# Nanobody design against a phage head-tail joining protein

The target is a phage head-tail joining protein from Paracoccaceae: MGLREIATRLIGTHGRAVTVQREPPGTPDGYGGVNPGTWTDYPATAATTLFDEELAAIAGGLMEAGDLRLCVAAEGLAITPEVGDRVVAEGETYRVIRVTTHGTDGSAAYYELQVRRDPVA

Starting nanobody, numbered sequentially: QVQLVESGGGLVQAGGSLRLSCTASGRTSGIYAMAWFRQAPGKEREFLATVGWIGEKTYYMDSVKGRFTISRDKGKNTVYLQMDSLKPEDTAVYYCTALTIDEIFELYWGQGTQVTVSS

Predicted starting complex, target first:
């Protein structure tokens, strides 16, 4: 039993559903530009230093600035999060600005994300 | 750091009950969840049950659901495992864990307490 299994169980139980979103590369439009891609949703489970009521208060606009830290279970997430991805939590959209992978034996157990509210989402 | 001390293990007849306790000390303000695991001789450590520290959400593995109850007392920084209808296959060292979330997840483990269930 390794860190990945423990993270899956504890984050999966006590965390909350979020959505990681990634914009695929645009496609050429035939005129030297690109058609933008459609953001793709990847379901995930995350825990944060902010608990349910505190995160809901931030999503409701009680906190206007600052970054959040999310710990996202790697099990069940189809992509590895990257800077520039988005996270949707409690109806609010955040931009991923930092990713740290935690794990053992060359496999990710969870991702630590630093996220910032994205006012133009 | 967080230190965890388990107690309440011992010898019990099949069908009996035990209550395990685990008390956290040190930097406990970041505790997010606590959990119980066990390890029988020659087997891998097995997750049993977990309880959230702010919310009271619980989860149990099927092998213990209905027989074991996890609970907590935040004022004492203590998690409990009430074990009823014990079977010889419940014989193991029982470990408490705490998951803290100050900036990242950190896992802390107790030293373990032996539970022996005789036929």
């Amino acid at each position: 039993m390794g860190l990945r299994e423990i993270a899956t169980r504890l984050i999966g139980t006590h965390g909350r559903a979020v959505t990681v979103q990634r914009e695929p590369p645009g496609t050429p439009d035939g005129y030297g530009g690109v058609n933008p891609g459609t953001w793709t949703d990847y379901p995930a489970t995350a825990a944060t230093t902010l608990f349910d009521e505190e995160l809901a208060a931030i999503a409701g606009g009680l906190m206007e600035a600052g970054d959040l830290r999310l710990c996202v279970a790697a099990e069940g997430l189809a992509i590895t999060p990257e800077v520039g991805d988005r996270v949707v939590a409690e109806g609010e959209t955040y931009r991923v600005i930092r990713v740290t992978t935690h794990g053992t034996d060359g496999s990710a157990a969870y991702y630590e994300l630093q996220v910032r509210r994205d006012p133009v989402a | 750091q967080v230190q965890l001390v388990e107690s309440g293990g011992g010898l019990v007849q099949a069908g009996g009950s035990l209550r395990l306790s685990c008390t956290a000390s040190g930097r406990t303000s970041g505790i997010y969840a606590m959990a119980w695991f066990r390890q029988a001789p020659g087997k891998e450590r097995e997750f049993l049950a977990t309880v959230g520290w702010i919310g009271e959400k619980t989860y149990y593995m099927d092998s213990v659901k209905g027989r074991f109850t996890i609970s907590r007392d935040k004022g004492k920084n203590t998690v409990y495992l009430q074990m009823d209808s014990l079977k010889p296959e419940d014989t193991a060292v029982y470990y408490c864990t705490a998951l803290t979330i100050d900036e990242i997840f950190e896992l802390y483990w107790g030293q373990g307490t032996q539970v022996t269930v005789s036929s």

All structures and binding effects described here are computed, not measured.

## Variant 1

Problem: How does A33N+Y59K, in CDR1 and CDR2, compare with the starting design, our first parent?

Solution: Predicted affinity is lower. In the parent, Ala33 touches target His14, while Tyr59 lies against target Arg9 and Thr13 and hydrogen-bonds to the arginine. The variant cannot be placed reliably, but lysine might repel that arginine.

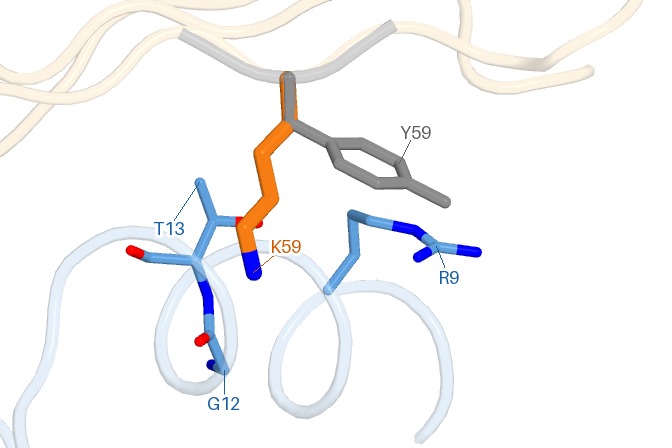
Y59K overlaid on the parent's pose near target Arg9 and Thr13, with the old side chain gray, the new orange and target residues blue. Only one of the repeated predictions is pictured each time, with dashes for its possible hydrogen bonds; some don't hold up in repeat predictions, and the text doesn't count them.

## Variant 2

Problem: What does Y32F+E103P+F105I do to CDR1 and CDR3?

Solution: It brings a large predicted gain and becomes the parent. Phe32 gives up tyrosine's hydrogen bond to the target His14 backbone but reaches target Ile11. Pro103 adds a backbone hydrogen bond to target Arg69, as does binder Ile101. Ile105 keeps target Cys71 and Tyr110, losing Ile11 and a backbone bond to Tyr110. The replacements share the credit.

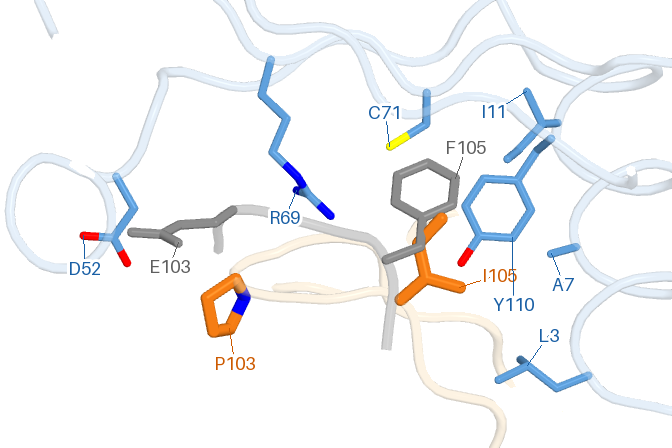
F105I and E103P near target Ile11, Arg69, Cys71 and Tyr110.

## Variant 3

Problem: How does F32Y+I101L fare?

Solution: This is expected to be a weaker binder. Tyr32 hydrogen-bonds to the backbone of target His14 and Gly15 but loses Ile11, while Leu101 retains the backbone bond to target Arg69. Nonpolar packing may matter more here than added hydrogen bonds.

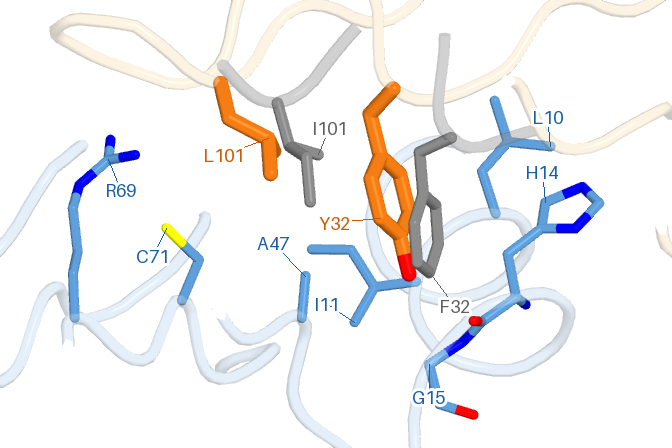
F32Y and I101L near target Ile11, His14, Gly15 and Arg69.

## Variant 4

Problem: What follows from I101R+D102T in CDR3?

Solution: A large predicted loss follows, with no dependable pose. The parent's Ile101 backbone bonds to target Arg69, so an arginine here may bring positive charges too close together.

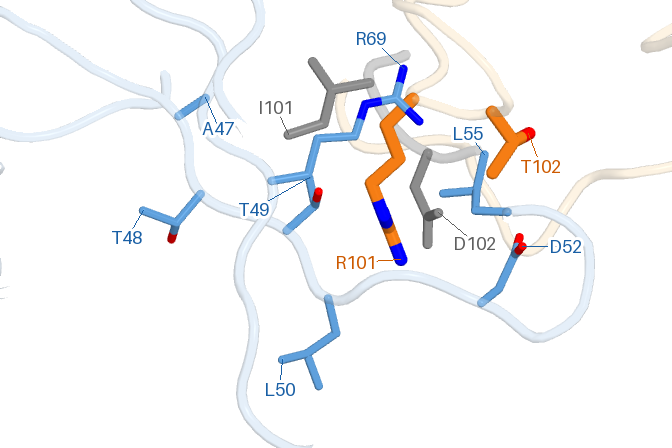
I101R and D102T near target Thr49 and Arg69.

## Variant 5

Problem: What is the effect of V51I+K57Q+D102E, across CDR2 and CDR3?

Solution: Predicted affinity is about the same, and the parent stays. Gln57 trades lysine's hydrogen bond to target Thr13 for bonds to His14, Glu102 reaches target Thr49, and Ile51 remains peripheral. New contacts need not bring an advantage.

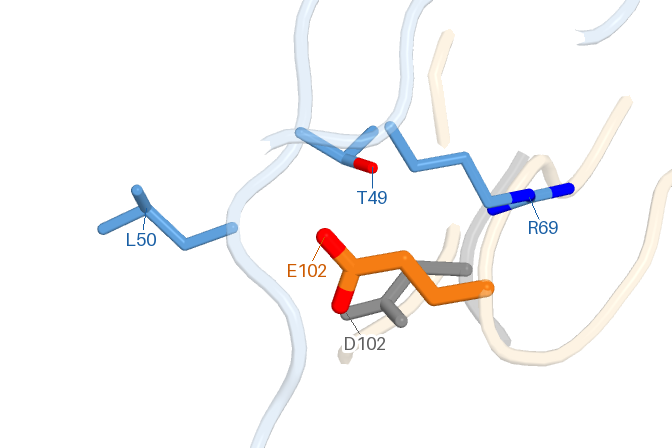
D102E near target Thr49 and Arg69.

## Variant 6

Problem: How does F32V+I105Q+E106L compare?

Solution: Predicted affinity is far lower, and the pose is uncertain. Valine probably cannot span target Ile11, His14 and Ala47 as Phe32 does, and glutamine puts a polar group where Ile105 meets target Cys71 and Tyr110.

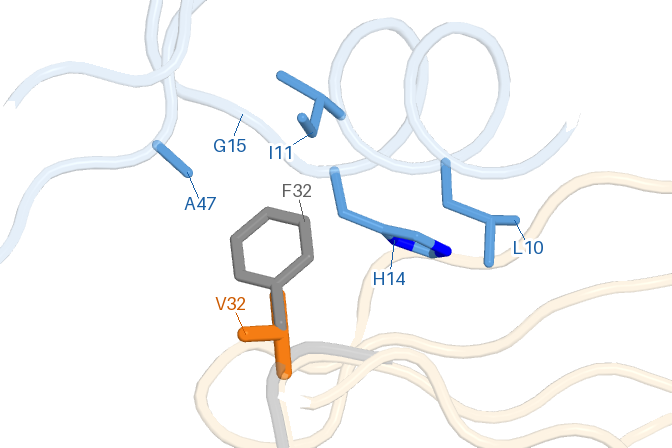
F32V overlaid on the parent's pose near target Ile11, His14 and Ala47.

## Variant 7

Problem: What does A33S+I54D+P103L, touching every CDR, produce?

Solution: It produces a predicted loss. Ser33 loses alanine's contact with target Leu10, perhaps because it is more polar. Leu103 reaches target Leu55 and Ile58, but the backbone bond to target Arg69 shifts from binder Ile101 to Asp102. Asp54 makes no lasting contact.

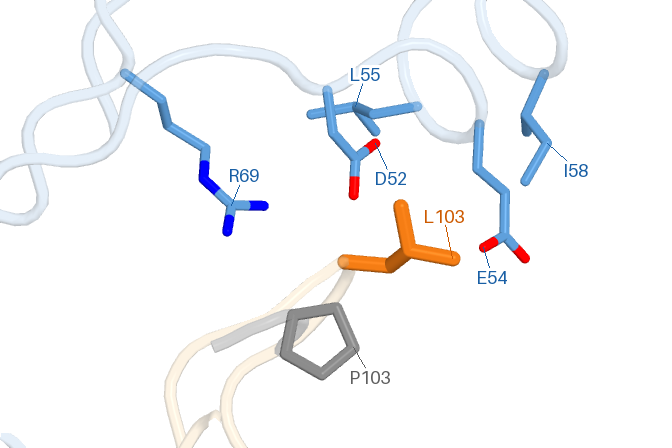
P103L near target Leu55, Ile58 and Arg69.

## Variant 8

Problem: What happens with I54D+I104R, in CDR2 and CDR3?

Solution: Predicted affinity is higher, making this the new parent. Both replacements swap isoleucine for a charged residue, but position 54 stays off the target and position 104 still only grazes target Arg69. The contacts do not explain the gain.

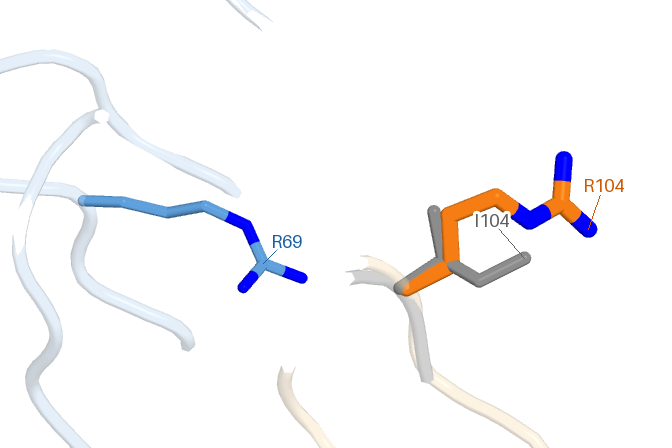
I104R near target Arg69.

## Variant 9

Problem: How does R27N+G55D+D102G perform?

Solution: It is expected to bind more weakly. Gly102 removes a negative charge near target Asp52 and bonds to target Arg69 through its backbone, but binder Ile101 loses its own bond there. Binder positions 27 and 55 make no steady contact, leaving the cause unclear.

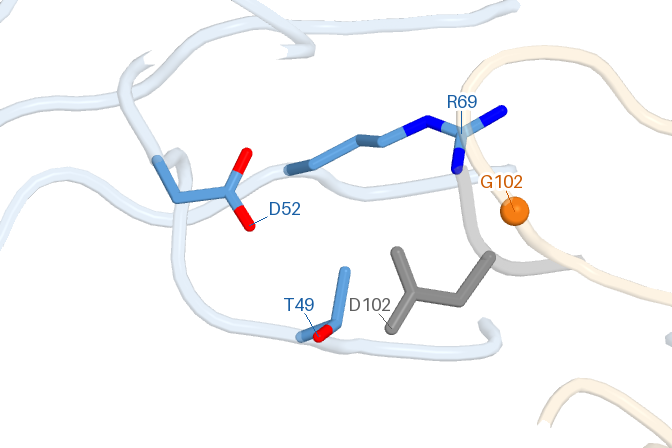
D102G near target Asp52 and Arg69.

## Variant 10

Problem: What comes of F32Y+P103L?

Solution: The predicted loss is large. Tyr32 again gains hydrogen bonds at the expense of target Ile11. Leu103 touches target Phe51, Ile58 and Ala59, but losing proline's rigidity may be costly.

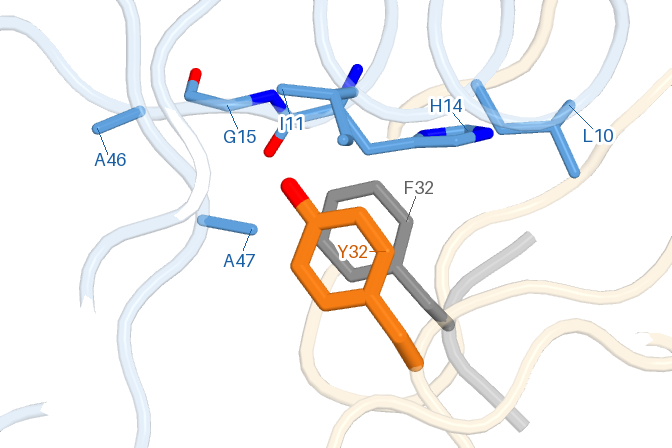
F32Y near target Ile11, His14 and Gly15.

## Variant 11

Problem: What does restoring the original aromatics with F32Y+I105F do?

Solution: Predicted affinity is much lower. Tyr32 loses target Ile11, and Phe105 leaves target Cys71 for Leu3, Ala7 and Ile11 while keeping Tyr110. Even a new salt bridge from binder Asp102 to target Arg69 does not compensate. This suggests that one or both of these positions contributed to variant 2's gain.

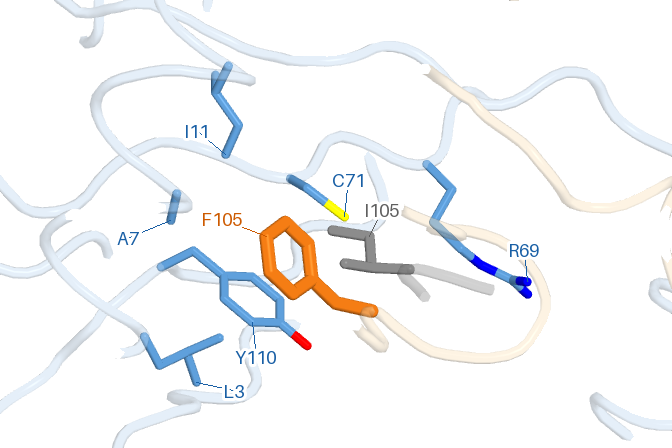
I105F near target Leu3, Ala7, Ile11, Cys71 and Tyr110.

## Variant 12

Problem: How does F32Q+I101N compare with the parent?

Solution: It is expected to be a far weaker binder and has no trustworthy pose. Both hydrophobic side chains become amides, which plausibly sacrifices Phe32's packing against target Ile11 and Ala47.

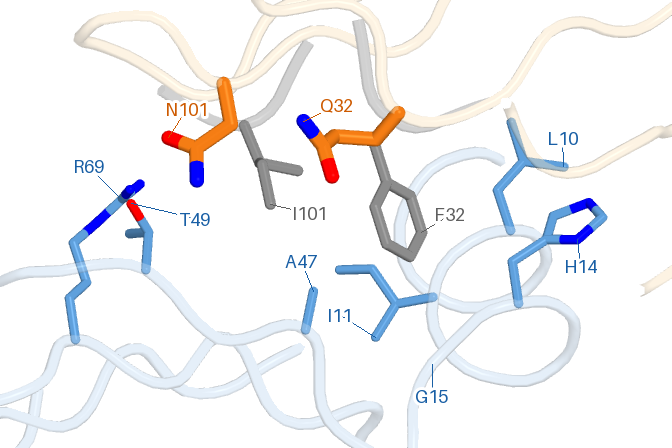
F32Q and I101N overlaid on the parent's pose near target Ile11, Ala47 and Arg69.

## Variant 13

Problem: What results from G52E+I105F?

Solution: A large predicted loss results, and the binder's placement is unresolved. The parent's Gly52 backbone hydrogen-bonds to target His14, where glutamate may not fit. Phe105 also featured in variant 11, so either replacement could be responsible.

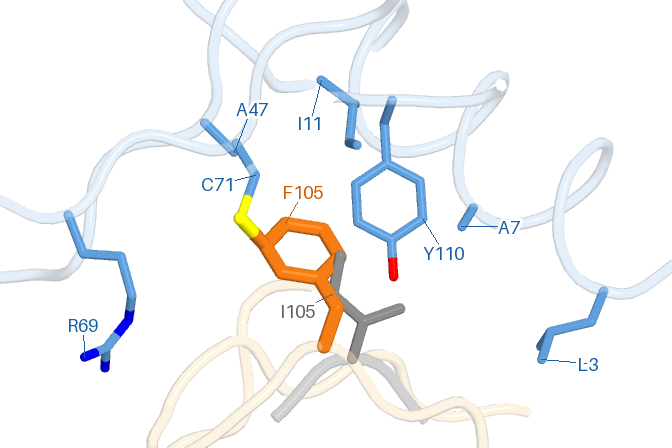
I105F near target Ile11, Cys71 and Tyr110.

## Variant 14

Problem: How does T50L+P103Y, in CDR2 and CDR3, fare?

Solution: Predicted affinity is far lower, with no convincing pose. Leucine lacks the hydroxyl with which Thr50 can hydrogen-bond to target His14, and tyrosine may disturb the loop that proline holds beside target Arg69.

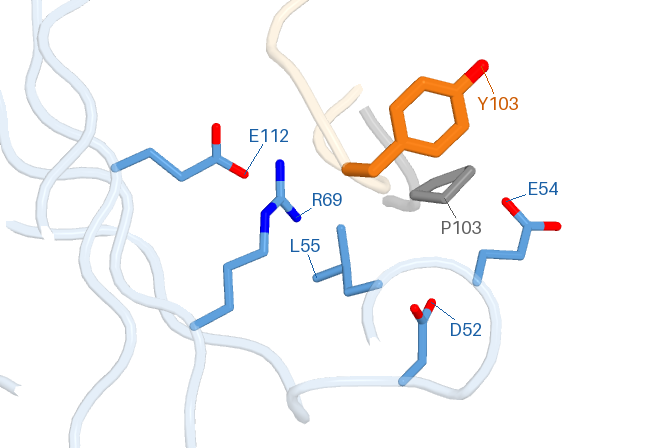
P103Y overlaid on the parent's pose near target Glu54, Leu55 and Arg69.

## Variant 15

Problem: What does L99F+D102S+I105D do to CDR3?

Solution: It gives a large predicted loss. Asp105 abandons target Cys71 and Tyr110, probably because charge suits that nonpolar patch poorly. Phe99 keeps target Leu10 and trades Ala7 for Ile11 and Tyr110, while Ser102 only brushes the target.

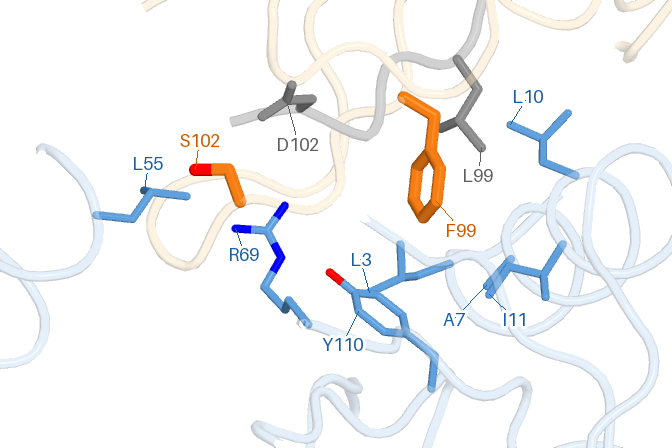
L99F and D102S near target Leu10, Ile11, Arg69 and Tyr110.

## Variant 16

Problem: What is the effect of F32I+I105R?

Solution: A much weaker binder is expected, and its pose is unreliable. Isoleucine may not replace Phe32's flat ring against target His14, and arginine brings charge to the patch at target Cys71 and Tyr110.

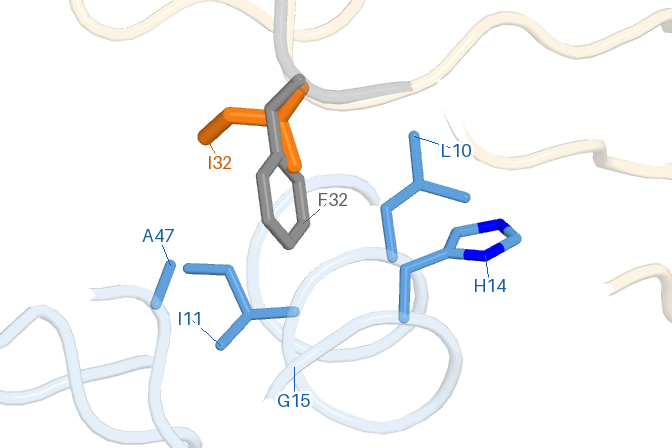
F32I overlaid on the parent's pose near target Ile11, His14 and Ala47.

## Variant 17

Problem: How does I101L+D102G, in CDR3, perform?

Solution: It yields a predicted gain and becomes the parent. Leu101 adds packing against target Thr49, Gly102 removes the like charge near target Asp52, and both backbones hydrogen-bond to target Arg69. Each replacement appeared earlier in a losing variant, so they may work together, or their earlier companions may have caused those losses.

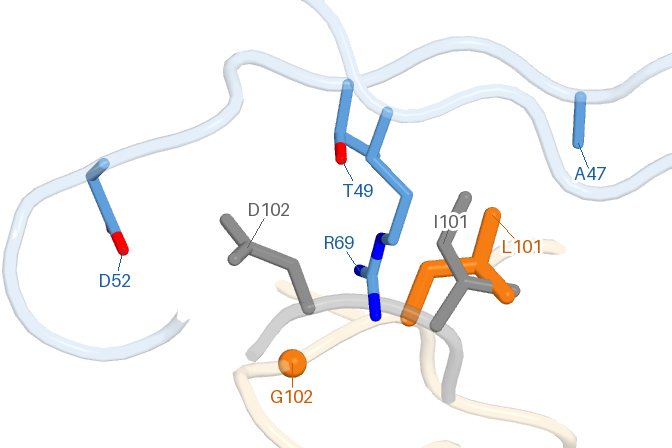
I101L and D102G near target Thr49, Asp52 and Arg69.

## Variant 18

Problem: What does R27N+K57S change?

Solution: Predicted affinity is essentially unchanged, and the parent stays. Ser57 hydrogen-bonds to target Thr13 and His14, which lysine only skims in this parent, but binder Ile105 loses target Cys71. Asn27 stays off the target.

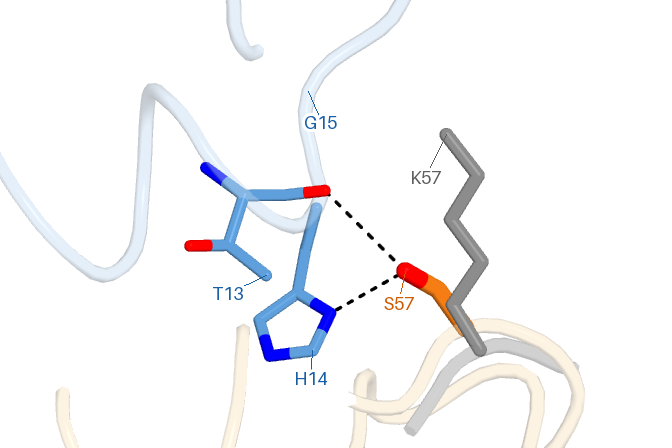
K57S near target Thr13 and His14.

## What the target wants

Variant 17 is the best design overall. Its predicted affinity is far higher than the starting design's, and its interface is modelled with moderate confidence.

Final sequence: QVQLVESGGGLVQAGGSLRLSCTASGRTSGIFAMAWFRQAPGKEREFLATVGWDGEKTYYMDSVKGRFTISRDKGKNTVYLQMDSLKPEDTAVYYCTALTLGPRIELYWGQGTQVTVSS

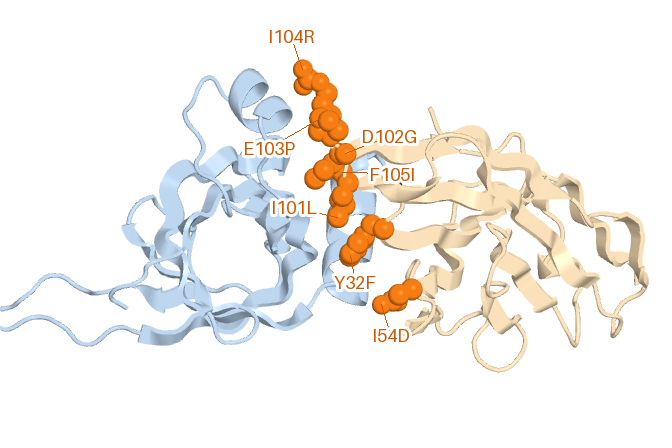
The final complex, with the target pale blue, the binder pale orange and side chains that differ from the start as orange spheres.

The predictions favor nonpolar cover for the target helix running from Leu3 to His14. Binder Phe32 spans target Ile11, His14 and Ala47, while binder Ala33, Leu99, Leu107 and framework Phe37, Phe47 and Trp109 line the helix. In CDR2, Thr50 and Gly52 hydrogen-bond to target His14, and Tyr59 rests on target Thr13.

In CDR3, the predictions favor Leu101 against target Thr49, uncharged Gly102, and backbone hydrogen bonds from both to target Arg69. Compact Pro103 meets target Glu54 and Ile58, and aliphatic Ile105 meets target Cys71 and Tyr110. Charge is accepted at peripheral binder positions 54 and 104.

Because replacements always came in groups, the cautions are inferences. The predictions disfavor tyrosine or smaller residues at binder position 32, polar residues at 33 and 101, larger residues at 103, and polar, charged or aromatic residues at 105.